The surface our binder covers is a patchwork: a pair of short helical stretches, the exposed edge of a strand, and the loops around them. It belongs to a Halobacterial output domain-containing protein from Natronococcus, and our sequence may be just one domain of that protein.

Here is the target: MSSMTASEETNQTPTTYQADPDQSLSQAVLEAVGEATGIDQLELADEYGPLYHAIDPSALDALFHDRAETDRPVGSVTFEYAGYLVSVDRTGQVTLTS

And here is the starting design, a 91-residue minibinder: PISPAEFRRKFRELLRRFKERFERADEEGREEVVEEFRSEFEYFQQRYGRDIGISVELDEDFSPENFLRFLDVLKDLIEKYLDNLAFPPLQ

In silico complex, binder last:
Amino acid sequence: MSSMTASEETNQTPTTYQADPDQSLSQAVLEAVGEATGIDQLELADEYGPLYHAIDPSALDALFHDRAETDRPVGSVTFEYAGYLVSVDRTGQVTLTS
Amino acid sequence: PISPAEFRRKFRELLRRFKERFERADEEGREEVVEEFRSEFEYFQQRYGRDIGISVELDEDFSPENFLRFLDVLKDLIEKYLDNLAFPPLQ
């Protein structure tokens, strides 16, 4: 009755990460990159430089100020960090494309 | 393809022009200024954003209540990115 074939593991697609409601988007970017690379966040700064060398984390967070508010000017931001094209949207989803 | 320096110059001029128009507009004119900014910024990014590697997609429900604050934050974000692109910190 059971017919189970070997599963396919494909990690060629973009990595996605969903920020918690109380998590800053700059921290969500670091979590997403750490998960995708397998590198601890402390080591990320040593390997790729701190995030603020690529993008101002305070400015990123400020663009998405009050993610639950209806008067939000920004839908998404896309920039380069750690060898990825990083996209962050107003729902808190982080997408990494390499 | 546009250089980071030329992108910065065009971006600064765009922000300066719309900030001045917004500040001089009355209540009724400000919604129009914001909508025109959204359209022109979208075109600016379609034209030049690929060359630079950063883009900011604006929400269509963008309203005038936070426009000047938004322009300040947008300027800080883009300017810092351009600084790091031209002179990447290696340390």
């Amino acid at each position: 009755m059971s017919s189970m074939t070997a599963s396919e593991e494909t990690n060629q697609t973009p990595t996605t990460y969903q920020a918690d409601p109380d998590q800053s988007l700059s921290q969500a970017v670091l979590e997403a990159v750490g998960e995708a690379t397998g590198i601890d966040q402390l080591e990320l700064a040593d390997e790729y430089g701190p995030l603020y060398h690529a993008i101002d984390p305070s400015a990123l967070d400020a663009l998405f100020h009050d993610r639950a508010e209806t008067d939000r000017p920004v839908g998404s931001v896309t920039f380069e960090y750690a060898g990825y094209l990083v996209s962050v949207d107003r729902t808190g989803q982080v997408t990494l494309t390499s | 393809p546009i250089s980071p320096a030329e992108f910065r110059r065009k971006f600064r001029e765009l922000l300066r022009r719309f900030k001045e128009r917004f500040e001089r507009a009355d209540e009724e004119g400000r919604e129009e200024v914001v909508e025109e900014f959204r359209s022109e910024f979208e075109y600016f990014q379609q034209r030049y954003g690929r060359d630079i590697g950063i883009s900011v997609e604006l929400d269509e429900d963008f309203s005038p209540e936070n426009f000047l604050r938004f322009l300040d934050v947008l300027k800080d974000l883009i300017e810092k990115y351009l600084d790091n692109l031209a002179f990447p910190p290696l340390q």

Every structure and outcome here comes from computer prediction, with nothing measured. Each trial edits the best design so far, which we call the incumbent.

## Trial 1

We change binder Leu58 to Val, Arg69 to Glu and Leu77 to Ala. The first two only graze the target, while Leu77, on the binder's third helix, nestles against target Ile55, Ala59, Leu60 and Leu63.

Carrying these edits, the binder is predicted to bind more weakly than the incumbent. Ala77 only brushes target Leu63 and Val74, and the binder shifts position. Lost hydrophobic bulk is a likely cause, though the other edits may contribute.

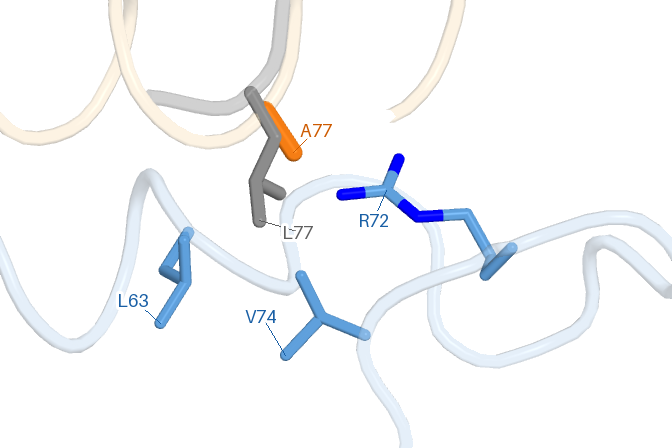
Leu77 to Ala near target Leu63, Arg72 and Val74, with the old side chain gray, the new one orange and the target blue. Here and below, any dashes link polar atoms that lie close in one sampled model; a bond that most other predictions lack is treated as absent in the text.

## Trial 2

Binder Val56 goes to Ser, and Phe62 to Leu. Val56, on the binder's strand, rests against target Val74 and Val77; Phe62, in a loop, leans on target Pro73.

In the model, these edits render the binder far less sticky. No reliable bound arrangement emerges, so we cannot read new contacts. A polar serine plausibly suits those target valines poorly, but the edits are not separated.

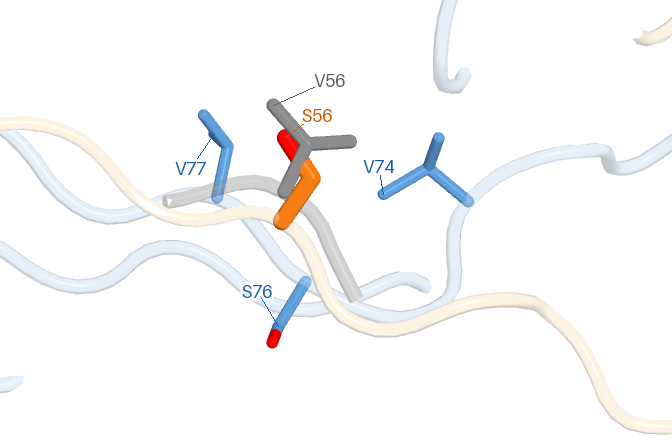
Val56 to Ser, with target Val74, Ser76 and Val77.

## Trial 3

On the third helix, binder Asn66 becomes Val and Lys80 becomes Glu. Asn66 skims target Asp71, and Lys80 lies against target Asp56.

With both included, the binder is expected to track the incumbent closely, so we keep the incumbent. Both contacts persist. Since even a reversed charge is tolerated beside target Asp56, position 80 probably depends little on charge.

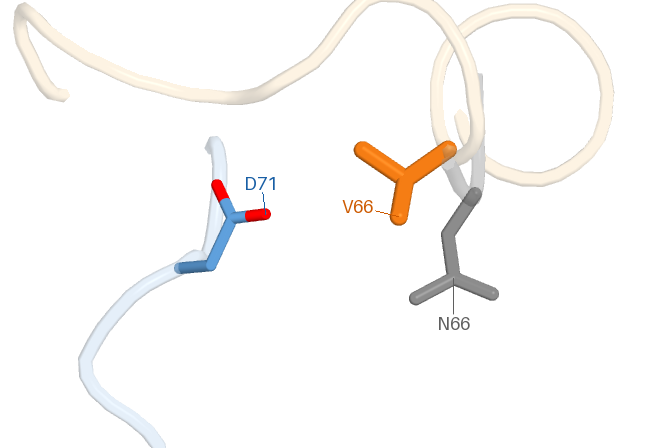
Asn66 to Val beside target Asp71.

## Trial 4

Now we take binder Ile54 to Val, Leu77 to Pro and Lys80 to Glu. Ile54, in a loop, lightly touches target Ile55, Thr78 and Phe79. Leu77 covers the target's hydrophobic helical patch, with Lys80 next door at target Asp56.

The computed outcome, against the incumbent, is a loss. The binder shifts, Val54 settles against target Ile55, and positions 77 and 80 lose steady contact. Glu80 was tolerated before, so suspicion falls on proline, which removes the leucine's reach and tends to disrupt helices.

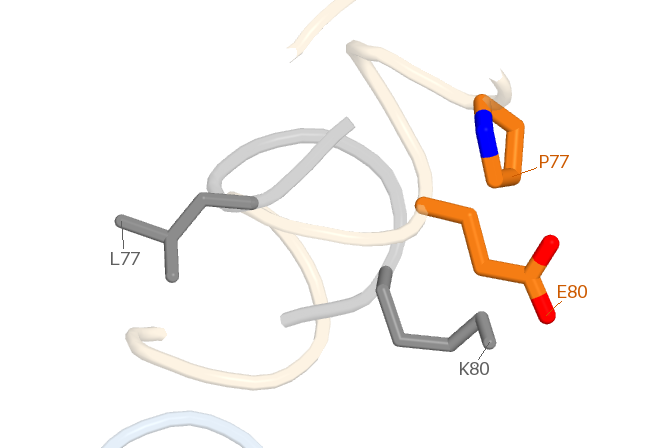
Leu77 to Pro and Lys80 to Glu, with the old binder laid onto the new pose.

## Trial 5

We edit binder Asp59 to Phe, Asp61 to His and Arg69 to Thr. Asp59, in a loop, makes a backbone hydrogen bond with target Pro73 and a salt bridge with target Arg90. The other two barely reach the target.

What these edits do to predicted binding is weaken it. Phe59 keeps the backbone bond and meets target Arg72, Gly75 and Arg90, but the salt bridge goes, as does binder Ser63's hydrogen bond to target Asp71. The ring may unsettle this loop, though no edit is isolated.

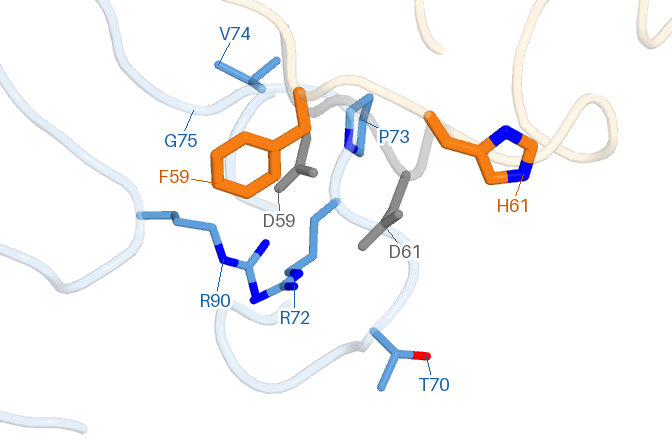
Asp59 to Phe and Asp61 to His, near target Arg72, Pro73, Gly75 and Arg90.

## Trial 6

Binder Phe70 changes to Leu, and Leu74 to Tyr, both on the third helix. Phe70 presses on target Leu63, Pro73 and Val74, while Leu74 just brushes target Leu63.

The modelled interaction loses strength against the incumbent. Leu70 only skims target Val74, Tyr74 finds no steady partner, and backbone bonds to target Pro73 and Gly75 disappear. Together, the edits may disturb how the helix supports the binder's strand.

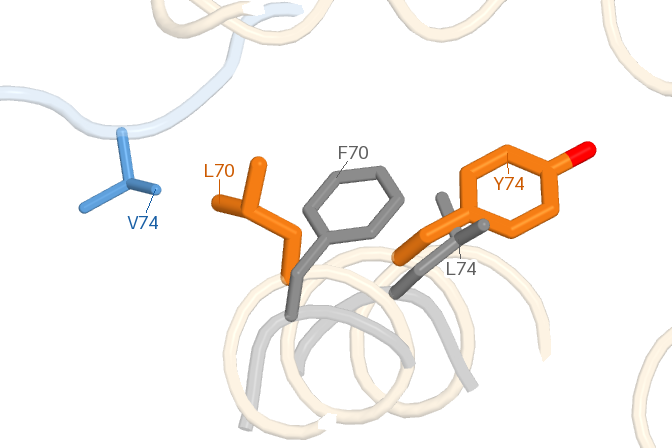
Phe70 to Leu and Leu74 to Tyr, with target Val74.

## Trial 7

Next come binder Ile54 to Phe and Leu58 to Met. Ile54 grazes target Ile55, Thr78 and Phe79; Leu58, on the strand, grazes target Pro73, Val74 and Gly75.

The predicted interaction is far weaker than the incumbent's. Phe54 reaches target Val77 and Met58 touches what leucine did, but binder Leu77 loses target Leu63. The ring may crowd the interface, although the contacts hardly explain so large a drop.

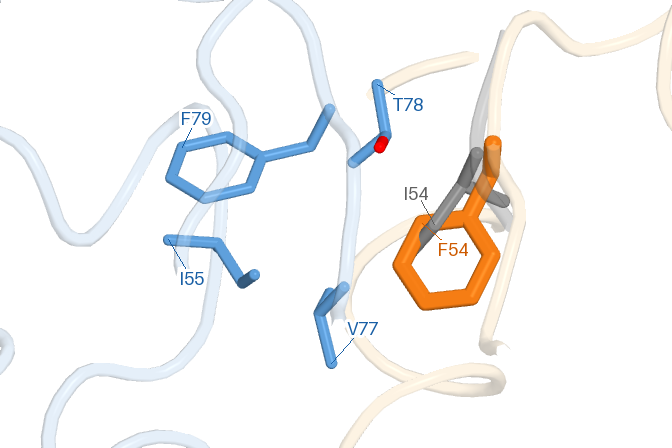
Ile54 to Phe among target Ile55, Val77, Thr78 and Phe79.

## Trial 8

On the strand, we change binder Glu57 to Arg and Leu58 to Phe. Glu57 pairs its backbone with target Gly75 and Ser76, and Leu58 is only in light contact.

This pair makes the modelled binder less sticky. The backbone pairing survives, and Phe58 lies against target Pro73 and Val74, while binder Asp59 stops nestling against that proline. The ring may displace its neighbor, or the positive charge may be unwelcome.

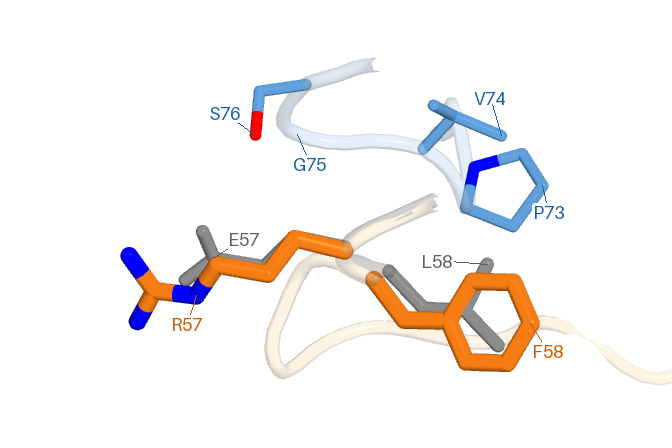
Glu57 to Arg and Leu58 to Phe along target Pro73, Val74, Gly75 and Ser76.

## Trial 9

Here is a single edit, binder Glu57 to Asp, at the residue paired with target Gly75 and Ser76.

With Asp57, the binder is expected to perform about like the incumbent, which stays. The pairing holds, and another hydrogen bond to target Ser76 appears without evident benefit. Either acidic side chain seems to serve.

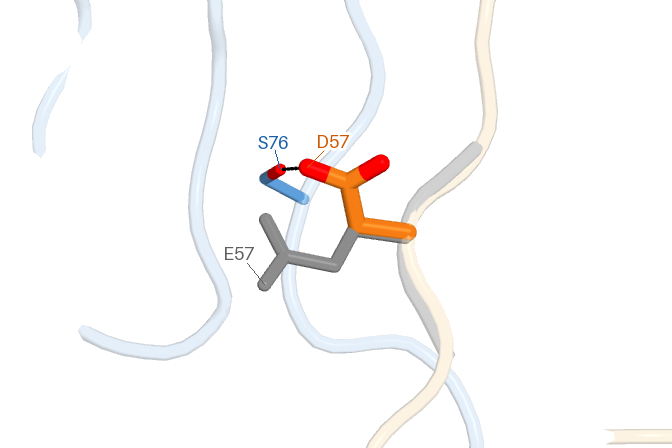
Glu57 to Asp beside target Ser76.

## Trial 10

Binder Phe62 goes to Ala, and Lys80 to Asn. They rest on target Pro73 and Asp56, respectively.

The predicted outcome is a wash, and the incumbent stays. Both smaller residues keep those contacts, although binder Ser63 loses its bond to target Asp71. The ring at 62 appears dispensable, which points toward Val56 to Ser as the trouble in trial 2.

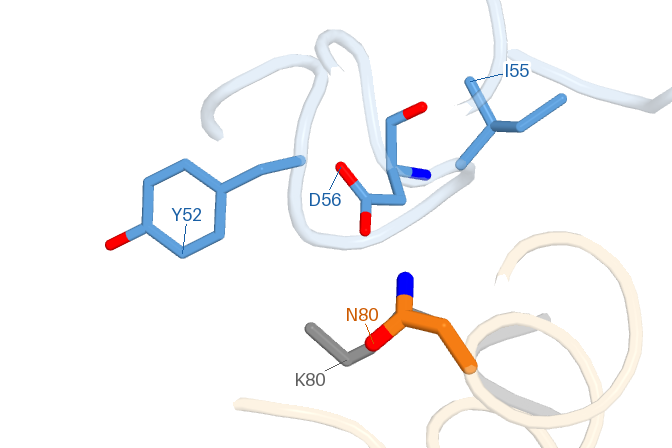
Lys80 to Asn near target Tyr52, Ile55 and Asp56.

## Trial 11

We change binder Ser55 to Tyr and Phe70 to Leu. Ser55, on the strand, shares a backbone bond with target Thr78; Phe70 lies against target Leu63, Pro73 and Val74.

These edits strengthen computed binding, and this becomes the incumbent. Tyr55 keeps the backbone bond, and Leu70 rests on target Pro73. Elsewhere, binder Ile54 meets target Val77, binder Asn66 bonds to target Asp71's backbone, and binder Arg69 forms a salt bridge with target Glu69. Tyrosine's preference for strands may help. Leu70 also featured in trial 6, so its company seems to matter.

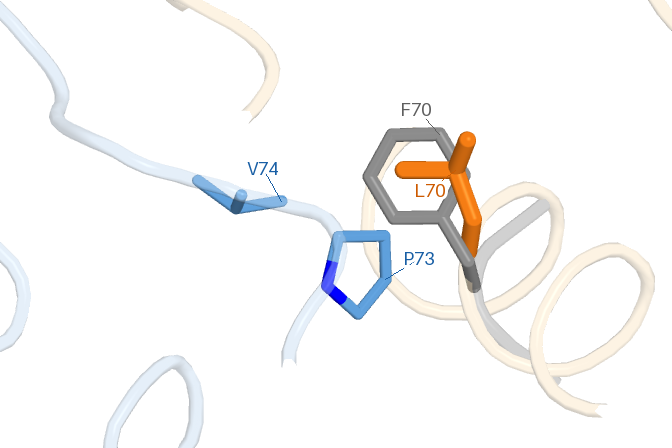
Phe70 to Leu, with target Pro73 and Val74.

## Trial 12

Binder Phe62 becomes Met, and Asn84 becomes Ser. Phe62 leans on target Pro73, while Asn84, on the third helix, hydrogen-bonds to the backbone of target Tyr52.

The modelled interaction loses a great deal of strength against the incumbent. Met62 still touches the proline, but Ser84 has no steady contact. Since position 62 tolerated alanine, the likelier cause is that serine is too short to reach the target's backbone.

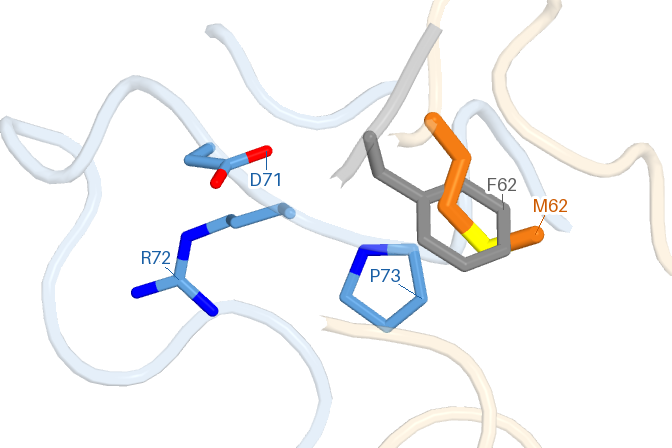
Phe62 to Met near target Asp71, Arg72 and Pro73.

## Trial 13

We try binder Leu70 to Ile alone, where the leucine sits against target Pro73.

Carrying Ile70, the binder is predicted to bind more weakly than the incumbent. The proline contact remains, but binder Ser63 and Asn66 each lose a bond to target Asp71, and binder Ile54 leaves target Val77. Branching close to the backbone probably fits this helix position less well.

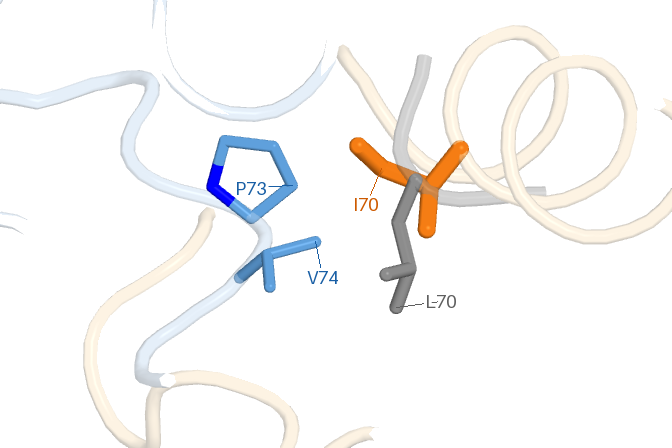
Leu70 to Ile, with target Pro73 and Val74.

## Trial 14

Binder Tyr55 returns to Ser, and Ser63 goes to Arg. Tyr55 pairs with target Thr78, and Ser63, in the loop, hydrogen-bonds to target Asp71.

These edits leave the binder less sticky in the prediction. Ser55 keeps the pairing. Arg63 trades the hydrogen bonds for a salt bridge with target Asp71, and binder Asn66 loses its bond there. A compact polar residue may suit that aspartate better, but losing the tyrosine could also account for the result.

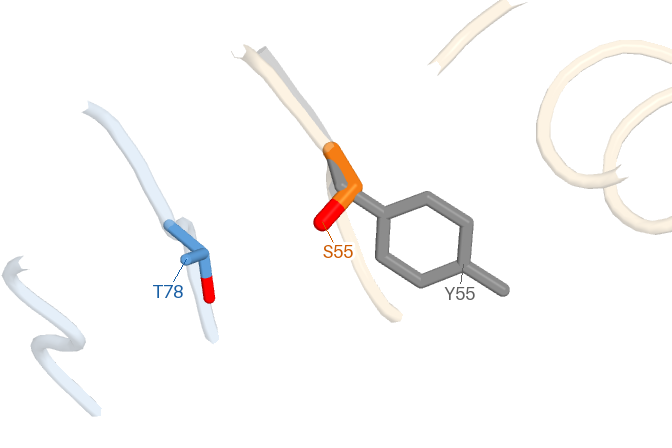
Tyr55 to Ser opposite target Thr78.

## Trial 15

The edit is binder Val73 to Gln, on the third helix, where valine touches target Leu63.

With Gln73, the binder is expected to outbind the incumbent, and we carry it forward. Glutamine keeps that contact and adds a hydrogen bond to target Ala62's backbone, though binder Ile54 loses target Val77. Its length and amide tip probably let it serve both target residues.

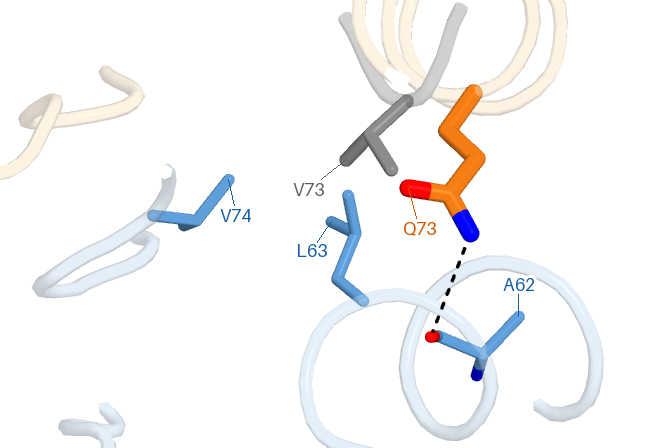
Val73 to Gln near target Ala62, Leu63 and Val74.

## Trial 16

We edit binder Lys10 to Leu, Ile54 to Leu and Asp59 to Ala. Lys10, on the first helix, has no steady target contact, and Ile54 grazes target Thr78. Asp59 holds target Pro73 and bridges to target Arg90.

The computed outcome is a gain, and all three enter the incumbent. Leu10 stays clear of the target, Leu54 brushes target Ile55, Val77, Thr78 and Phe79, and Ala59 keeps its hold on target Pro73. The salt bridge is evidently dispensable here, but the contacts do not say which edit helps.

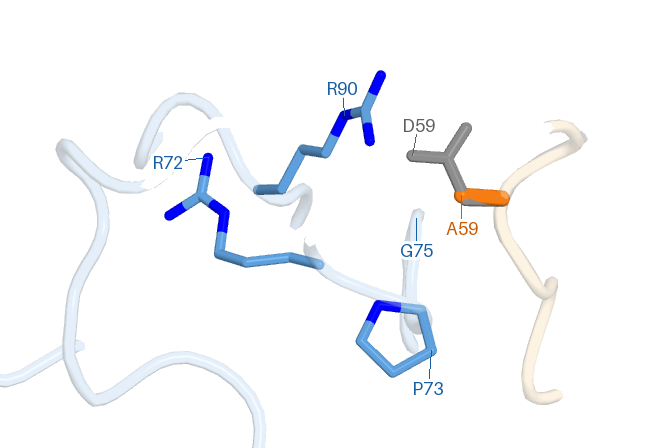
Asp59 to Ala near target Arg72, Pro73, Gly75 and Arg90.

## Trial 17

Binder Glu57 changes to Leu, and Asn84 to His. Glu57 pairs with the target's strand and makes an additional bond to target Ser76; Asn84 bonds to target Tyr52's backbone.

These edits sharply weaken predicted binding. Leu57 keeps only the backbone pairing, His84 merely grazes target His53, and binder Gln73 loses its bond to target Ala62. Both large losses involving Asn84 remove its hydrogen bond, suggesting that it matters, though it is never edited alone.

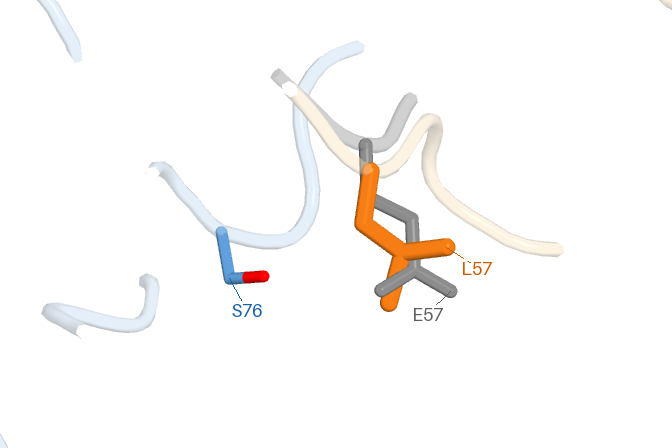
Glu57 to Leu beside target Ser76.

## What this target asks for

The best design comes from trial 16, with predicted binding far better than the start and a confidently modelled interface. It carries Lys10 to Leu, Ile54 to Leu, Ser55 to Tyr, Asp59 to Ala, Phe70 to Leu and Val73 to Gln.

Its sequence is: PISPAEFRRLFRELLRRFKERFERADEEGREEVVEEFRSEFEYFQQRYGRDIGLYVELAEDFSPENFLRLLDQLKDLIEKYLDNLAFPPLQ

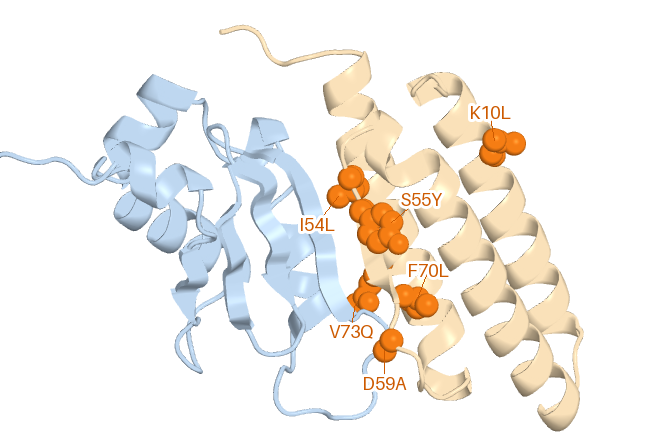
The final complex, with the target pale blue, the binder pale orange and the changed side chains as orange spheres.

The predictions favor a binder that pairs its backbone, at positions 55, 57 and 59, with target Thr78, Ser76, Gly75 and Pro73. Along that stretch they favor tyrosine at 55, valine at 56 against target Val77, and an acidic residue at 57, with alanine sufficient at 59.

On the binder's third helix, they favor leucine at 77 over target Ile55, Ala59 and Leu63, and leucine over isoleucine at 70. Polar groups secure the edges: binder Ser63 and Asn66 at target Asp71, binder Gln73 at target Ala62's backbone, and binder Asn84 at target Tyr52's. Binder positions 62 and 80 look more forgiving.

With the caution that these changes came in combinations, the predictions argue against shrinking binder Leu77 or putting proline there, making position 56 polar, replacing Asn84, and adding aromatic bulk at 54, 58, 59 or 74.